The target was a DUF4253 domain-containing protein from the Terrabacteria group.

Target sequence: MREISDAQRLVLDLMRHGNFNQFDGDAVADDLMQHSDLWIACWFGDHSMPLRSLANLSLYGSIHGDSLYVLTTEENWESLVSLAESWEYDEIYAVFQNSDTVLLIAGDETYTTDPETKQELENSMGYALETLSEDLNIPALVLLQIWWD

Starting minibinder sequence: SKMTVRELMKRDLAILRRGVETGTDEDLEAAAAASNRIIILSDIAPDDVERDDIDEFIRLYRAFLEELRRR

Computed backbone of the complex, before any changes:
């Protein structure tokens, strides 16, 4: 089991204050901490400015964010989707370092959706997956956006 | 040329610091992205991230959240 950095631990602790619909921030944070070998990094927020949502969490004890972002690998992303089944998410977008294919998981189905979503998620992370992979020498990255309506 | 993890941390900390100092929408957006990259670097390459830089991140991140609160 991988040690979680103090920076990542701060983000997970902030996520516990999430308060929207079916999102249970404590349960999600506990699951992520217990399965730290399945992911590289994660952060919470909305798809346009994740840290603004986190700021609201820290100050008011509730948040109107909409997404959890999880950086992982082609080896582990399906295991993460399986873990997330208990989180009652509405949608998962998966974007891949080595493909322009974007998968949308909703209900019991998986679809191919707009390839522009990959660029949008990379912009939200602040890093293209290929650039991150090259800089850190980690091949076959996958970024998940897990969304709660 | 390719930057080391330590160099990437210093760059992103400077971007975060600038967002805290200026508080402009543009600089705050850049600071948000820099914060995500710092989290990624800290988890991916913990052996290459200096403790002082993590401590500086925590301090700046708290200041950044306070600046966002004022909006």

All structures and binding effects described here were predicted by computation, not measured.

Round 1 introduced I39L and R51L into the starting design, and computed binding went down sharply. Binder Ile39 had rested against target Gln8 and Val11, while binder Arg51 had formed a salt bridge with target Asp6. Leucine cannot supply that charge pairing, a plausible cost, but the variant could not be placed reliably on the target and the two effects were not separated.

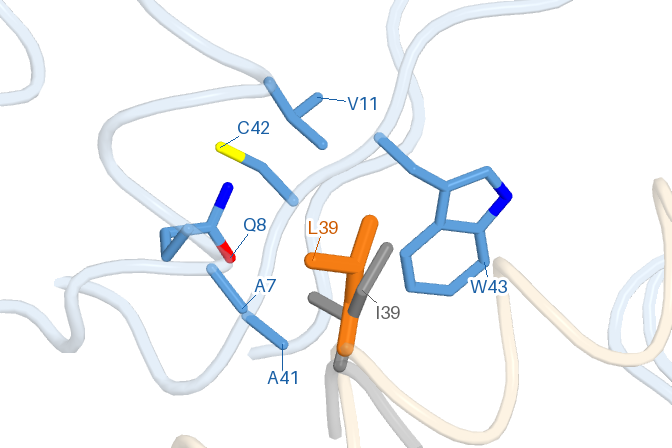
I39L near target Gln8 and Val11, with the old side chain in gray, the new one in orange and target residues in blue. The close-ups each come from a single predicted structure, whose polar contacts are dashed; the text goes by what most predictions agree on, which may be fewer bonds.

Round 2 paired S35R with I58T and was predicted to be damaging. Binder Ser35 had made no consistent contact, and binder Ile58 had only grazed target Asp6. No dependable complex emerged, and these sparse contacts did not explain the loss.

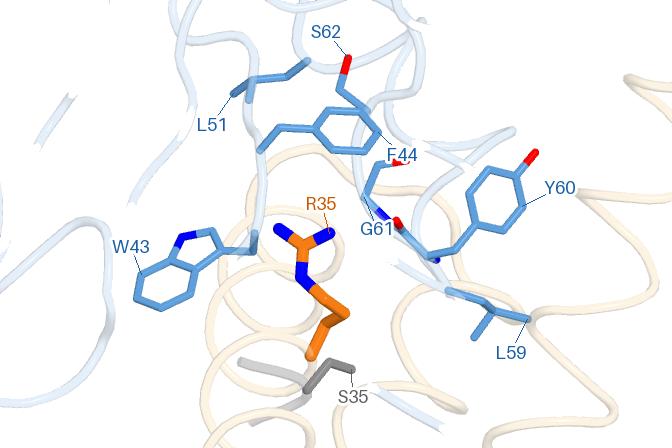
S35R with target Trp43, Phe44, Leu51 and Leu59.

In round 3, L28Y and D43H left computed binding about level and were not kept. Binder position 28 made no stable contact with either side chain. Binder Asp43 had formed a salt bridge with target Arg2 and hydrogen bonds with target Ser5. Histidine instead lay against target Arg2, Ile4, Trp39 and Ile40 and hydrogen-bonded to the target backbone, while binder Ser42 picked up target Ser5. One set of interactions apparently compensated for the other.

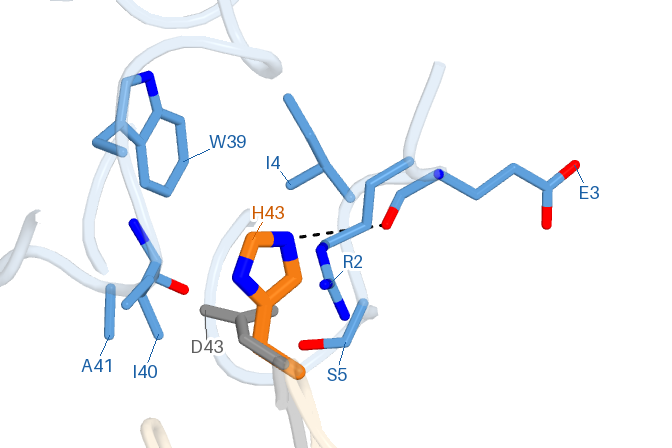
D43H with target Arg2, Ile4, Ser5, Trp39 and Ile40.

The round 4 mutations, A33K and R62K, were predicted to be tolerated, without a gain that would carry them forward. Binder Lys33 made fuller contact with target Gly126 than alanine had, and binder position 62 remained at the fringe of target Leu10.

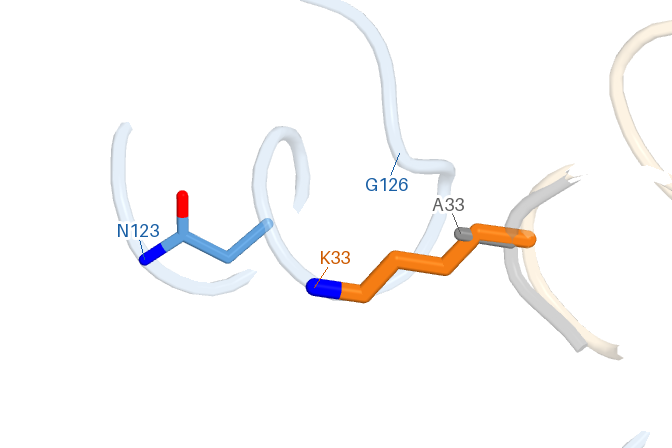
A33K beside target Asn123 and Gly126.

With A31L and D43Y in round 5, computed binding went down. Binder Ala31 had no lasting contact to lose, whereas replacing binder Asp43 removed the charge that paired with target Arg2. Tyrosine may have been too bulky to compensate as histidine seemed to, although the binding arrangement was uncertain and A31L could have contributed.

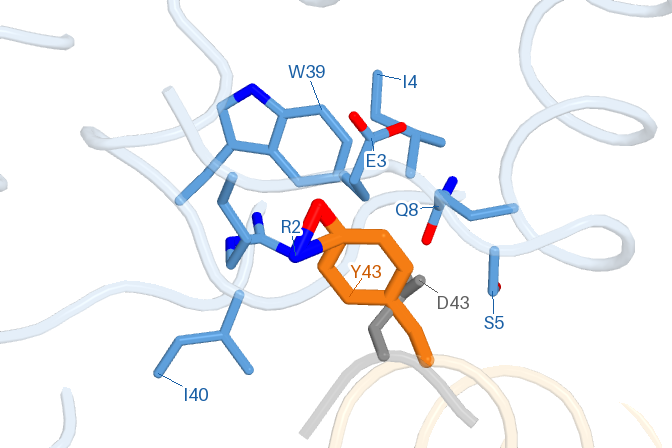
D43Y among target Arg2, Ser5, Gln8 and Trp39.

Round 6 combined A32I and F57Y, which were predicted to be severely damaging. Binder Ala32 had touched target Leu51, and binder Phe57 had covered target Ala7. A branched side chain or an added hydroxyl might have fitted poorly at these nonpolar contacts, but there was no trustworthy complex to distinguish the possibilities.

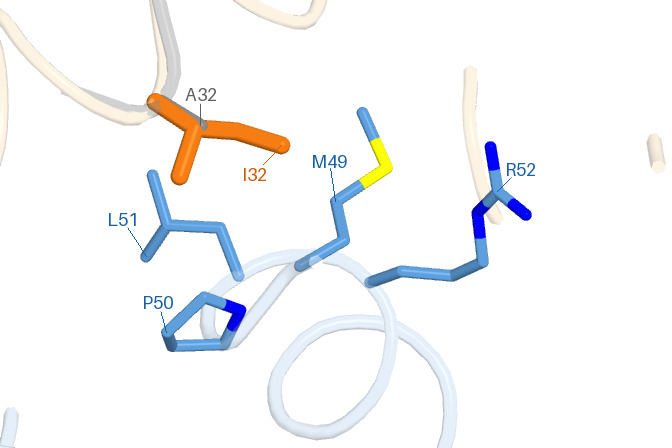
A32I, with the variant laid onto the earlier design's pose, near target Pro50 and Leu51.

Round 7 tested D43E and I54V, and computed binding went up. Binder Glu43 preserved the salt bridge to target Arg2 and the hydrogen bonds to target Ser5, while adding packing against target Ser5, Ile40 and Ala41. Binder Val54 only brushed target Asp6 and Ala7. The extra methylene of glutamate was thus the likelier source of the gain, though it was not tested alone. Both mutations entered the working design.

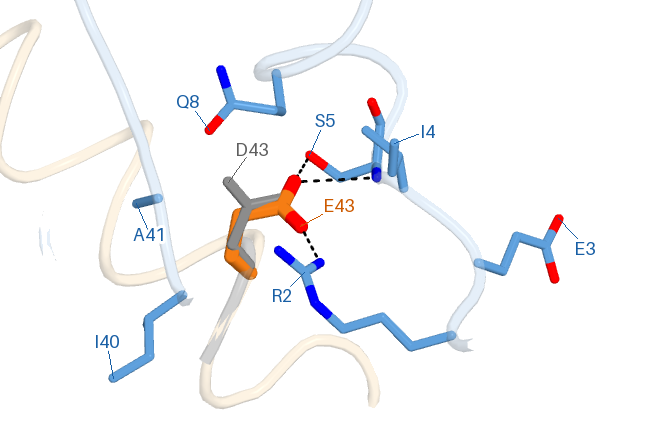
D43E with target Arg2, Ser5, Ile40 and Ala41.

A32L and A33R, in round 8, were predicted to be strongly advantageous. In the working design, neither alanine had engaged the target appreciably. Binder Leu32 now reached target Pro50 and Leu51, and binder Arg33 lay against target Met125. Binder Arg37 also gained a hydrogen bond to the backbone of that methionine, and binder Arg69 met target Leu59, although binder Leu68 lost target Leu54. The longer side chains probably filled space that the alanines had left open, and they were carried forward together.

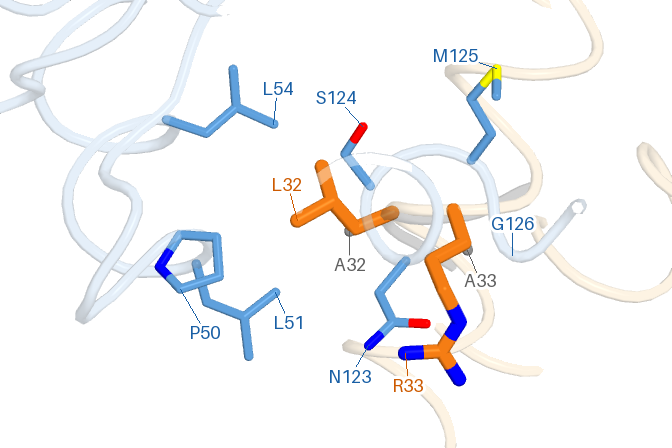
A32L and A33R with target Pro50, Leu51, Met125 and Gly126.

Round 9 made the single mutation R37K, and computed binding went down steeply. Binder Lys37 still touched target Tyr127 and added target Gly126, but the hydrogen bond to the backbone of target Met125 disappeared. Since the charge was unchanged, the result suggested that this target loop needed the reach and hydrogen-bonding geometry of arginine's guanidinium group.

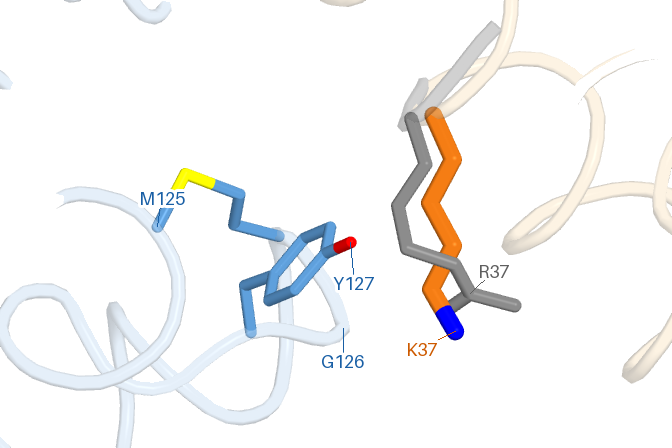
R37K beside target Met125, Gly126 and Tyr127.

In round 10, L32R and I58F were predicted to be highly damaging. Binder Leu32 had sat against target Pro50 and Leu51, and binder Ile58 against target Asp6 and Leu10. The variant had no well-defined position on the target. A charge on the nonpolar patch, crowding by the aromatic ring, or both could have been responsible.

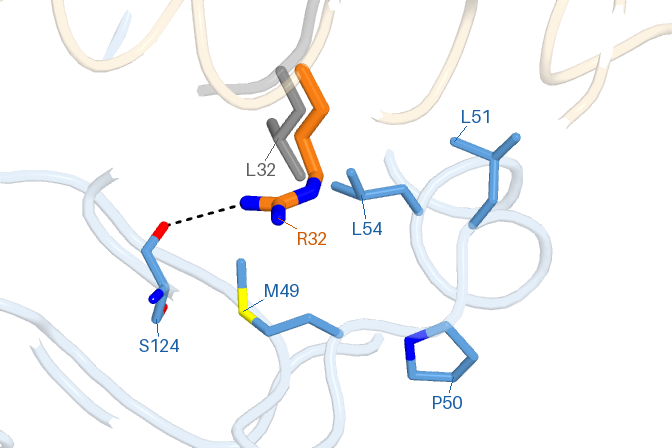
L32R near target Pro50, Leu51 and Leu54.

L28S and E29V followed in round 11, where computed binding went down. Both binder positions touched target Leu51 before and after, so their own contacts offered little explanation. Farther along the helix, binder Arg33 traded its packing against target Met125 for a hydrogen bond to the backbone of target Asn123, and binder Arg37 lost its bond to target Met125. The cost may therefore have been indirect.

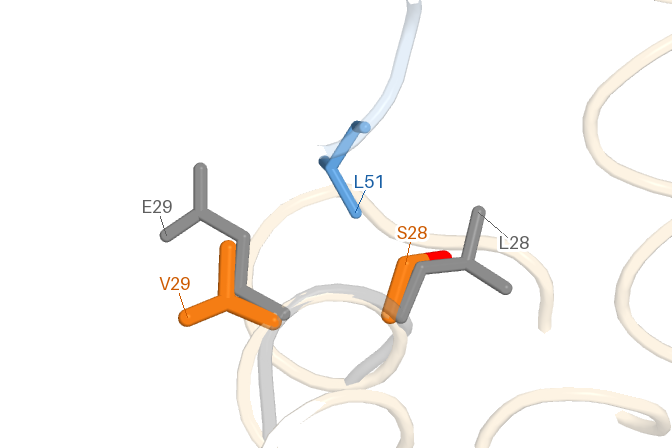
L28S and E29V beside target Leu51.

Round 12 introduced E43P alone, with a large drop in computed binding. Binder Pro43 barely reached target Arg2, Ser5 and Ile40, giving up the salt bridge and hydrogen bonds of glutamate. Binder Arg33 and Arg37 also lost contacts with target Met125. Proline lacks a backbone amide hydrogen and may have distorted the helix as well.

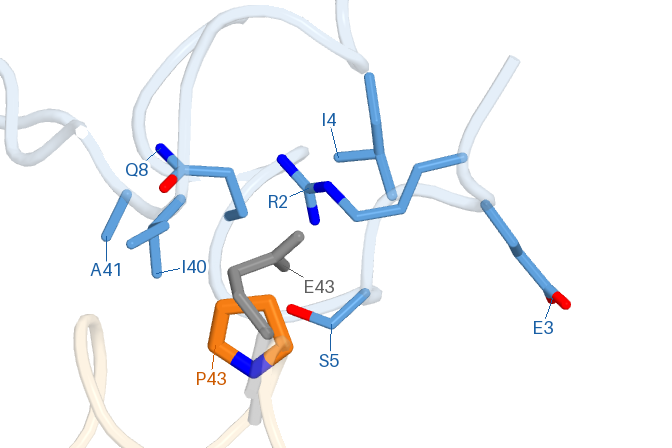
E43P with target Arg2, Ser5, Gln8 and Ile40.

At the same position, E43M in round 13 was predicted to be advantageous. Binder Met43 packed against target Ile4, Ser5, Gln8, Trp39, Ile40 and Ala41, and its backbone hydrogen-bonded to target Arg2. Binder Ser42 took over hydrogen bonding to target Ser5. Elsewhere, binder Leu68 regained target Leu54 and binder Leu32 lost target Leu51. Broader packing by a flexible, nonpolar side chain appeared to outweigh the lost salt bridge, and the mutation joined the working design.

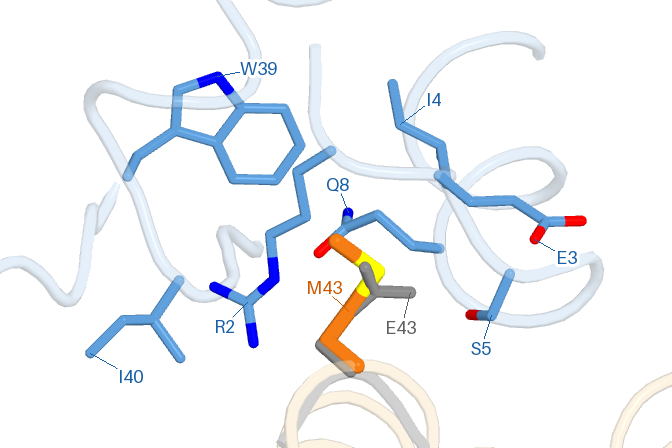
E43M among target Arg2, Ile4, Ser5, Trp39 and Ile40.

Round 14 combined R33I with I40K, and computed binding went down markedly. Binder Ile40 had nestled among target Ala41, Trp43, Leu71, Met125 and Leu132. Lysine retained only the tryptophan from this group and hydrogen-bonded to the backbone of target Ser124. The binder shifted, its Ile33 made no stable contact, and its Asn36 and Arg37 lost their hydrogen bonds. The cost of burying a charge in a hydrophobic pocket was a likely cause, though the removal of binder Arg33 may also have mattered.

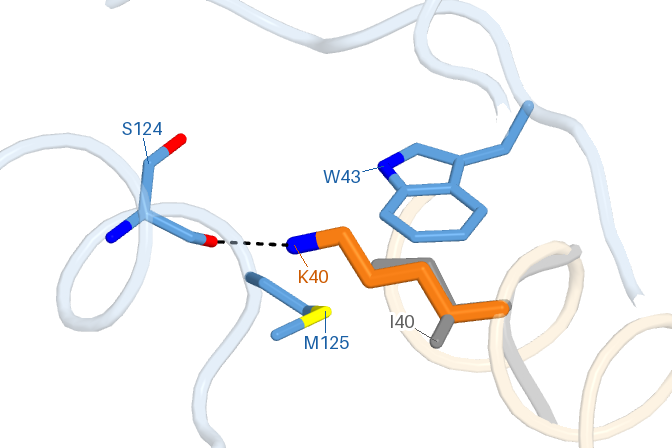
I40K, with the old binder laid onto the new pose, near target Trp43, Ser124 and Met125.

The round 15 pair, D25Y and M43L, was predicted to be very damaging. Binder Asp25 had formed a salt bridge with target Arg52, whereas tyrosine found no consistent partner. Binder Leu43 kept only target Gln8 from methionine's broad set of contacts, and the binder moved on the target. Leucine's shorter, branched shape may have prevented a similar fit, but its effect was not isolated.

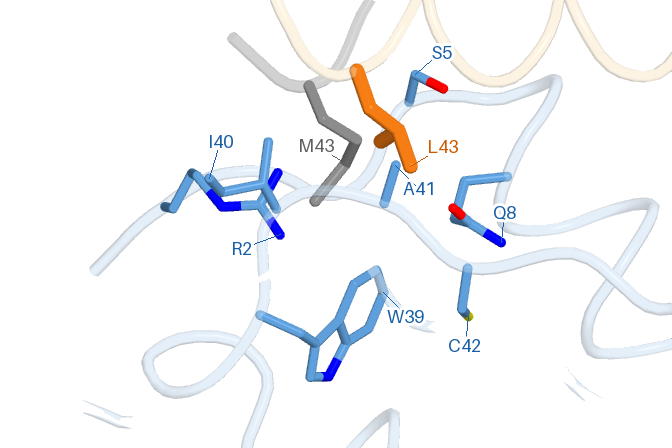
M43L with target Arg2, Gln8, Trp39 and Ile40.

Round 16 tested D25E, which left computed binding essentially unchanged and was not adopted. Binder Glu25 lost the salt bridge to target Arg52 and only skimmed target Leu51. That bridge thus seemed dispensable, which pointed toward M43L in the previous round without excluding a penalty from tyrosine.

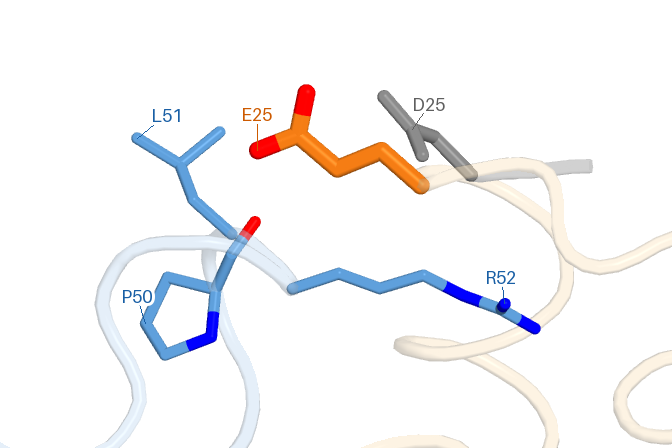
D25E near target Pro50, Leu51 and Arg52.

In round 17, K2F and L68I were predicted to be tolerated, and the working design stayed as it was. Binder Phe2 lacked lysine's hydrogen bond to the backbone of target Glu134. Binder Ile68 kept target Ala55 and exchanged target Leu54 for Leu51, suggesting that either aliphatic side chain could serve this nonpolar surface.

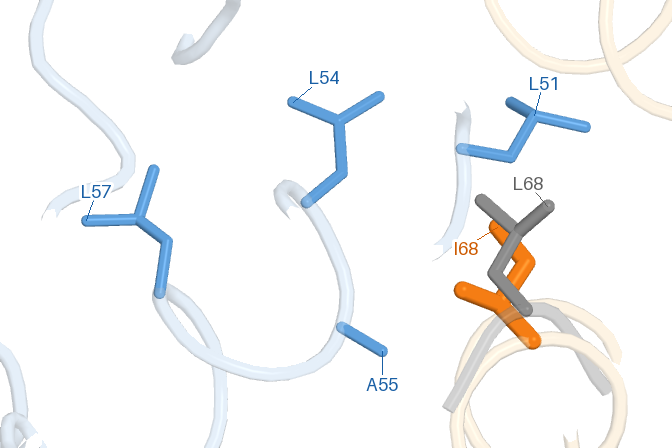
L68I beside target Leu51, Leu54 and Ala55.

E29A and R69K in round 18 had little effect on computed binding and were not retained. Binder Glu29 had leaned on target Leu51, and binder Arg69 on target Ser58. Alanine made only glancing contact with target Leu54, and lysine had no regular partner, so the original contacts probably contributed little.

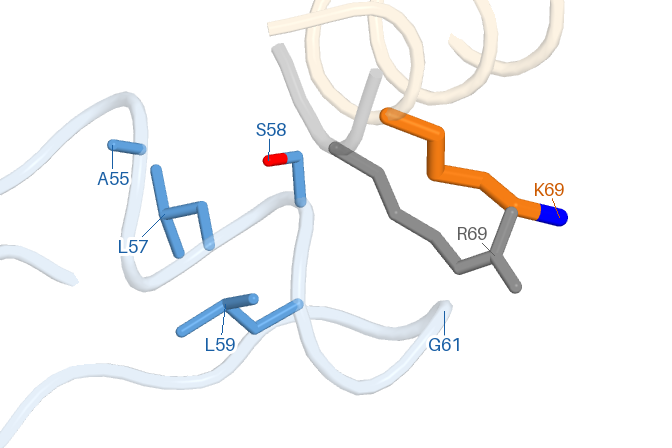
R69K near target Ala55, Ser58 and Leu59.

Round 19 brought together M43D and R51Q, and computed binding went down substantially. Binder Asp43 recovered its polar contacts with target Arg2 and Ser5 but lacked methionine's packing against target Ile4, Trp39, Ile40 and Ala41. Binder Gln51 offered target Asp6 a hydrogen bond in place of a salt bridge, and binder Asp55 now lay close to that like charge. Binder Asn36 and Ser42 lost hydrogen bonds, while binder Arg37 switched from the backbone of target Met125 to Gly126. Reduced packing and poorer charge pairing could both have contributed.

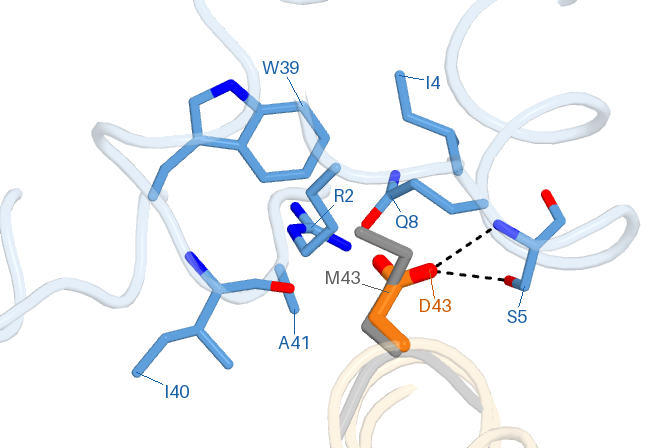
M43D with target Arg2, Ile4, Ser5, Gln8 and Trp39.

The best design overall was the working design from round 13. It carried A32L, A33R, D43M and I54V relative to the start, and its computed binding was far better.

Final sequence: SKMTVRELMKRDLAILRRGVETGTDEDLEAALRASNRIIILSMIAPDDVERDDVDEFIRLYRAFLEELRRR

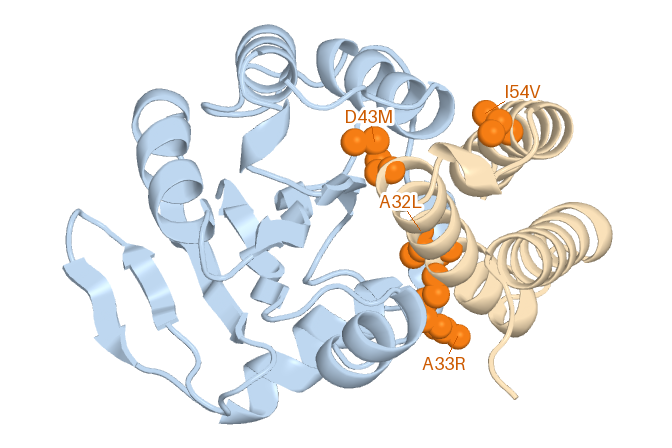
The final complex, with the target in pale blue, the binder in pale orange and side chains that differ from the start as orange spheres.

Taken together, the predictions favored an interface built on the binder's second helix. Binder Ile40 occupied the hydrophobic pocket around target Trp43, Leu71 and Met125, supported by binder Ile39 and Ile44. Binder position 43 did best with a long, flexible, unbranched side chain: methionine, which reached target Ile4 and Trp39, outperformed glutamate. Along the target backbone from Ser124 to Gly126, binder Asn36 and Arg37 supplied hydrogen bonds, with arginine strongly preferred over lysine. Binder Leu32 and Arg33 were favored as a pair over alanines. On the third helix, binder Arg51 paired with target Asp6, while binder Phe57, Ile58 and Tyr61 covered target Ala7, Leu10 and Leu14, although none of these was tested alone.

Binder positions 2, 25, 29, 62, 68 and 69 each accepted a replacement with little predicted effect. The clearest changes to avoid were lysine at binder position 37 and proline at 43. With less certainty, because the mutations came in pairs, the predictions also disfavored a charge at binder position 32 or 40, leucine, tyrosine or a return to aspartate at 43, and loss of the positive charge at 51.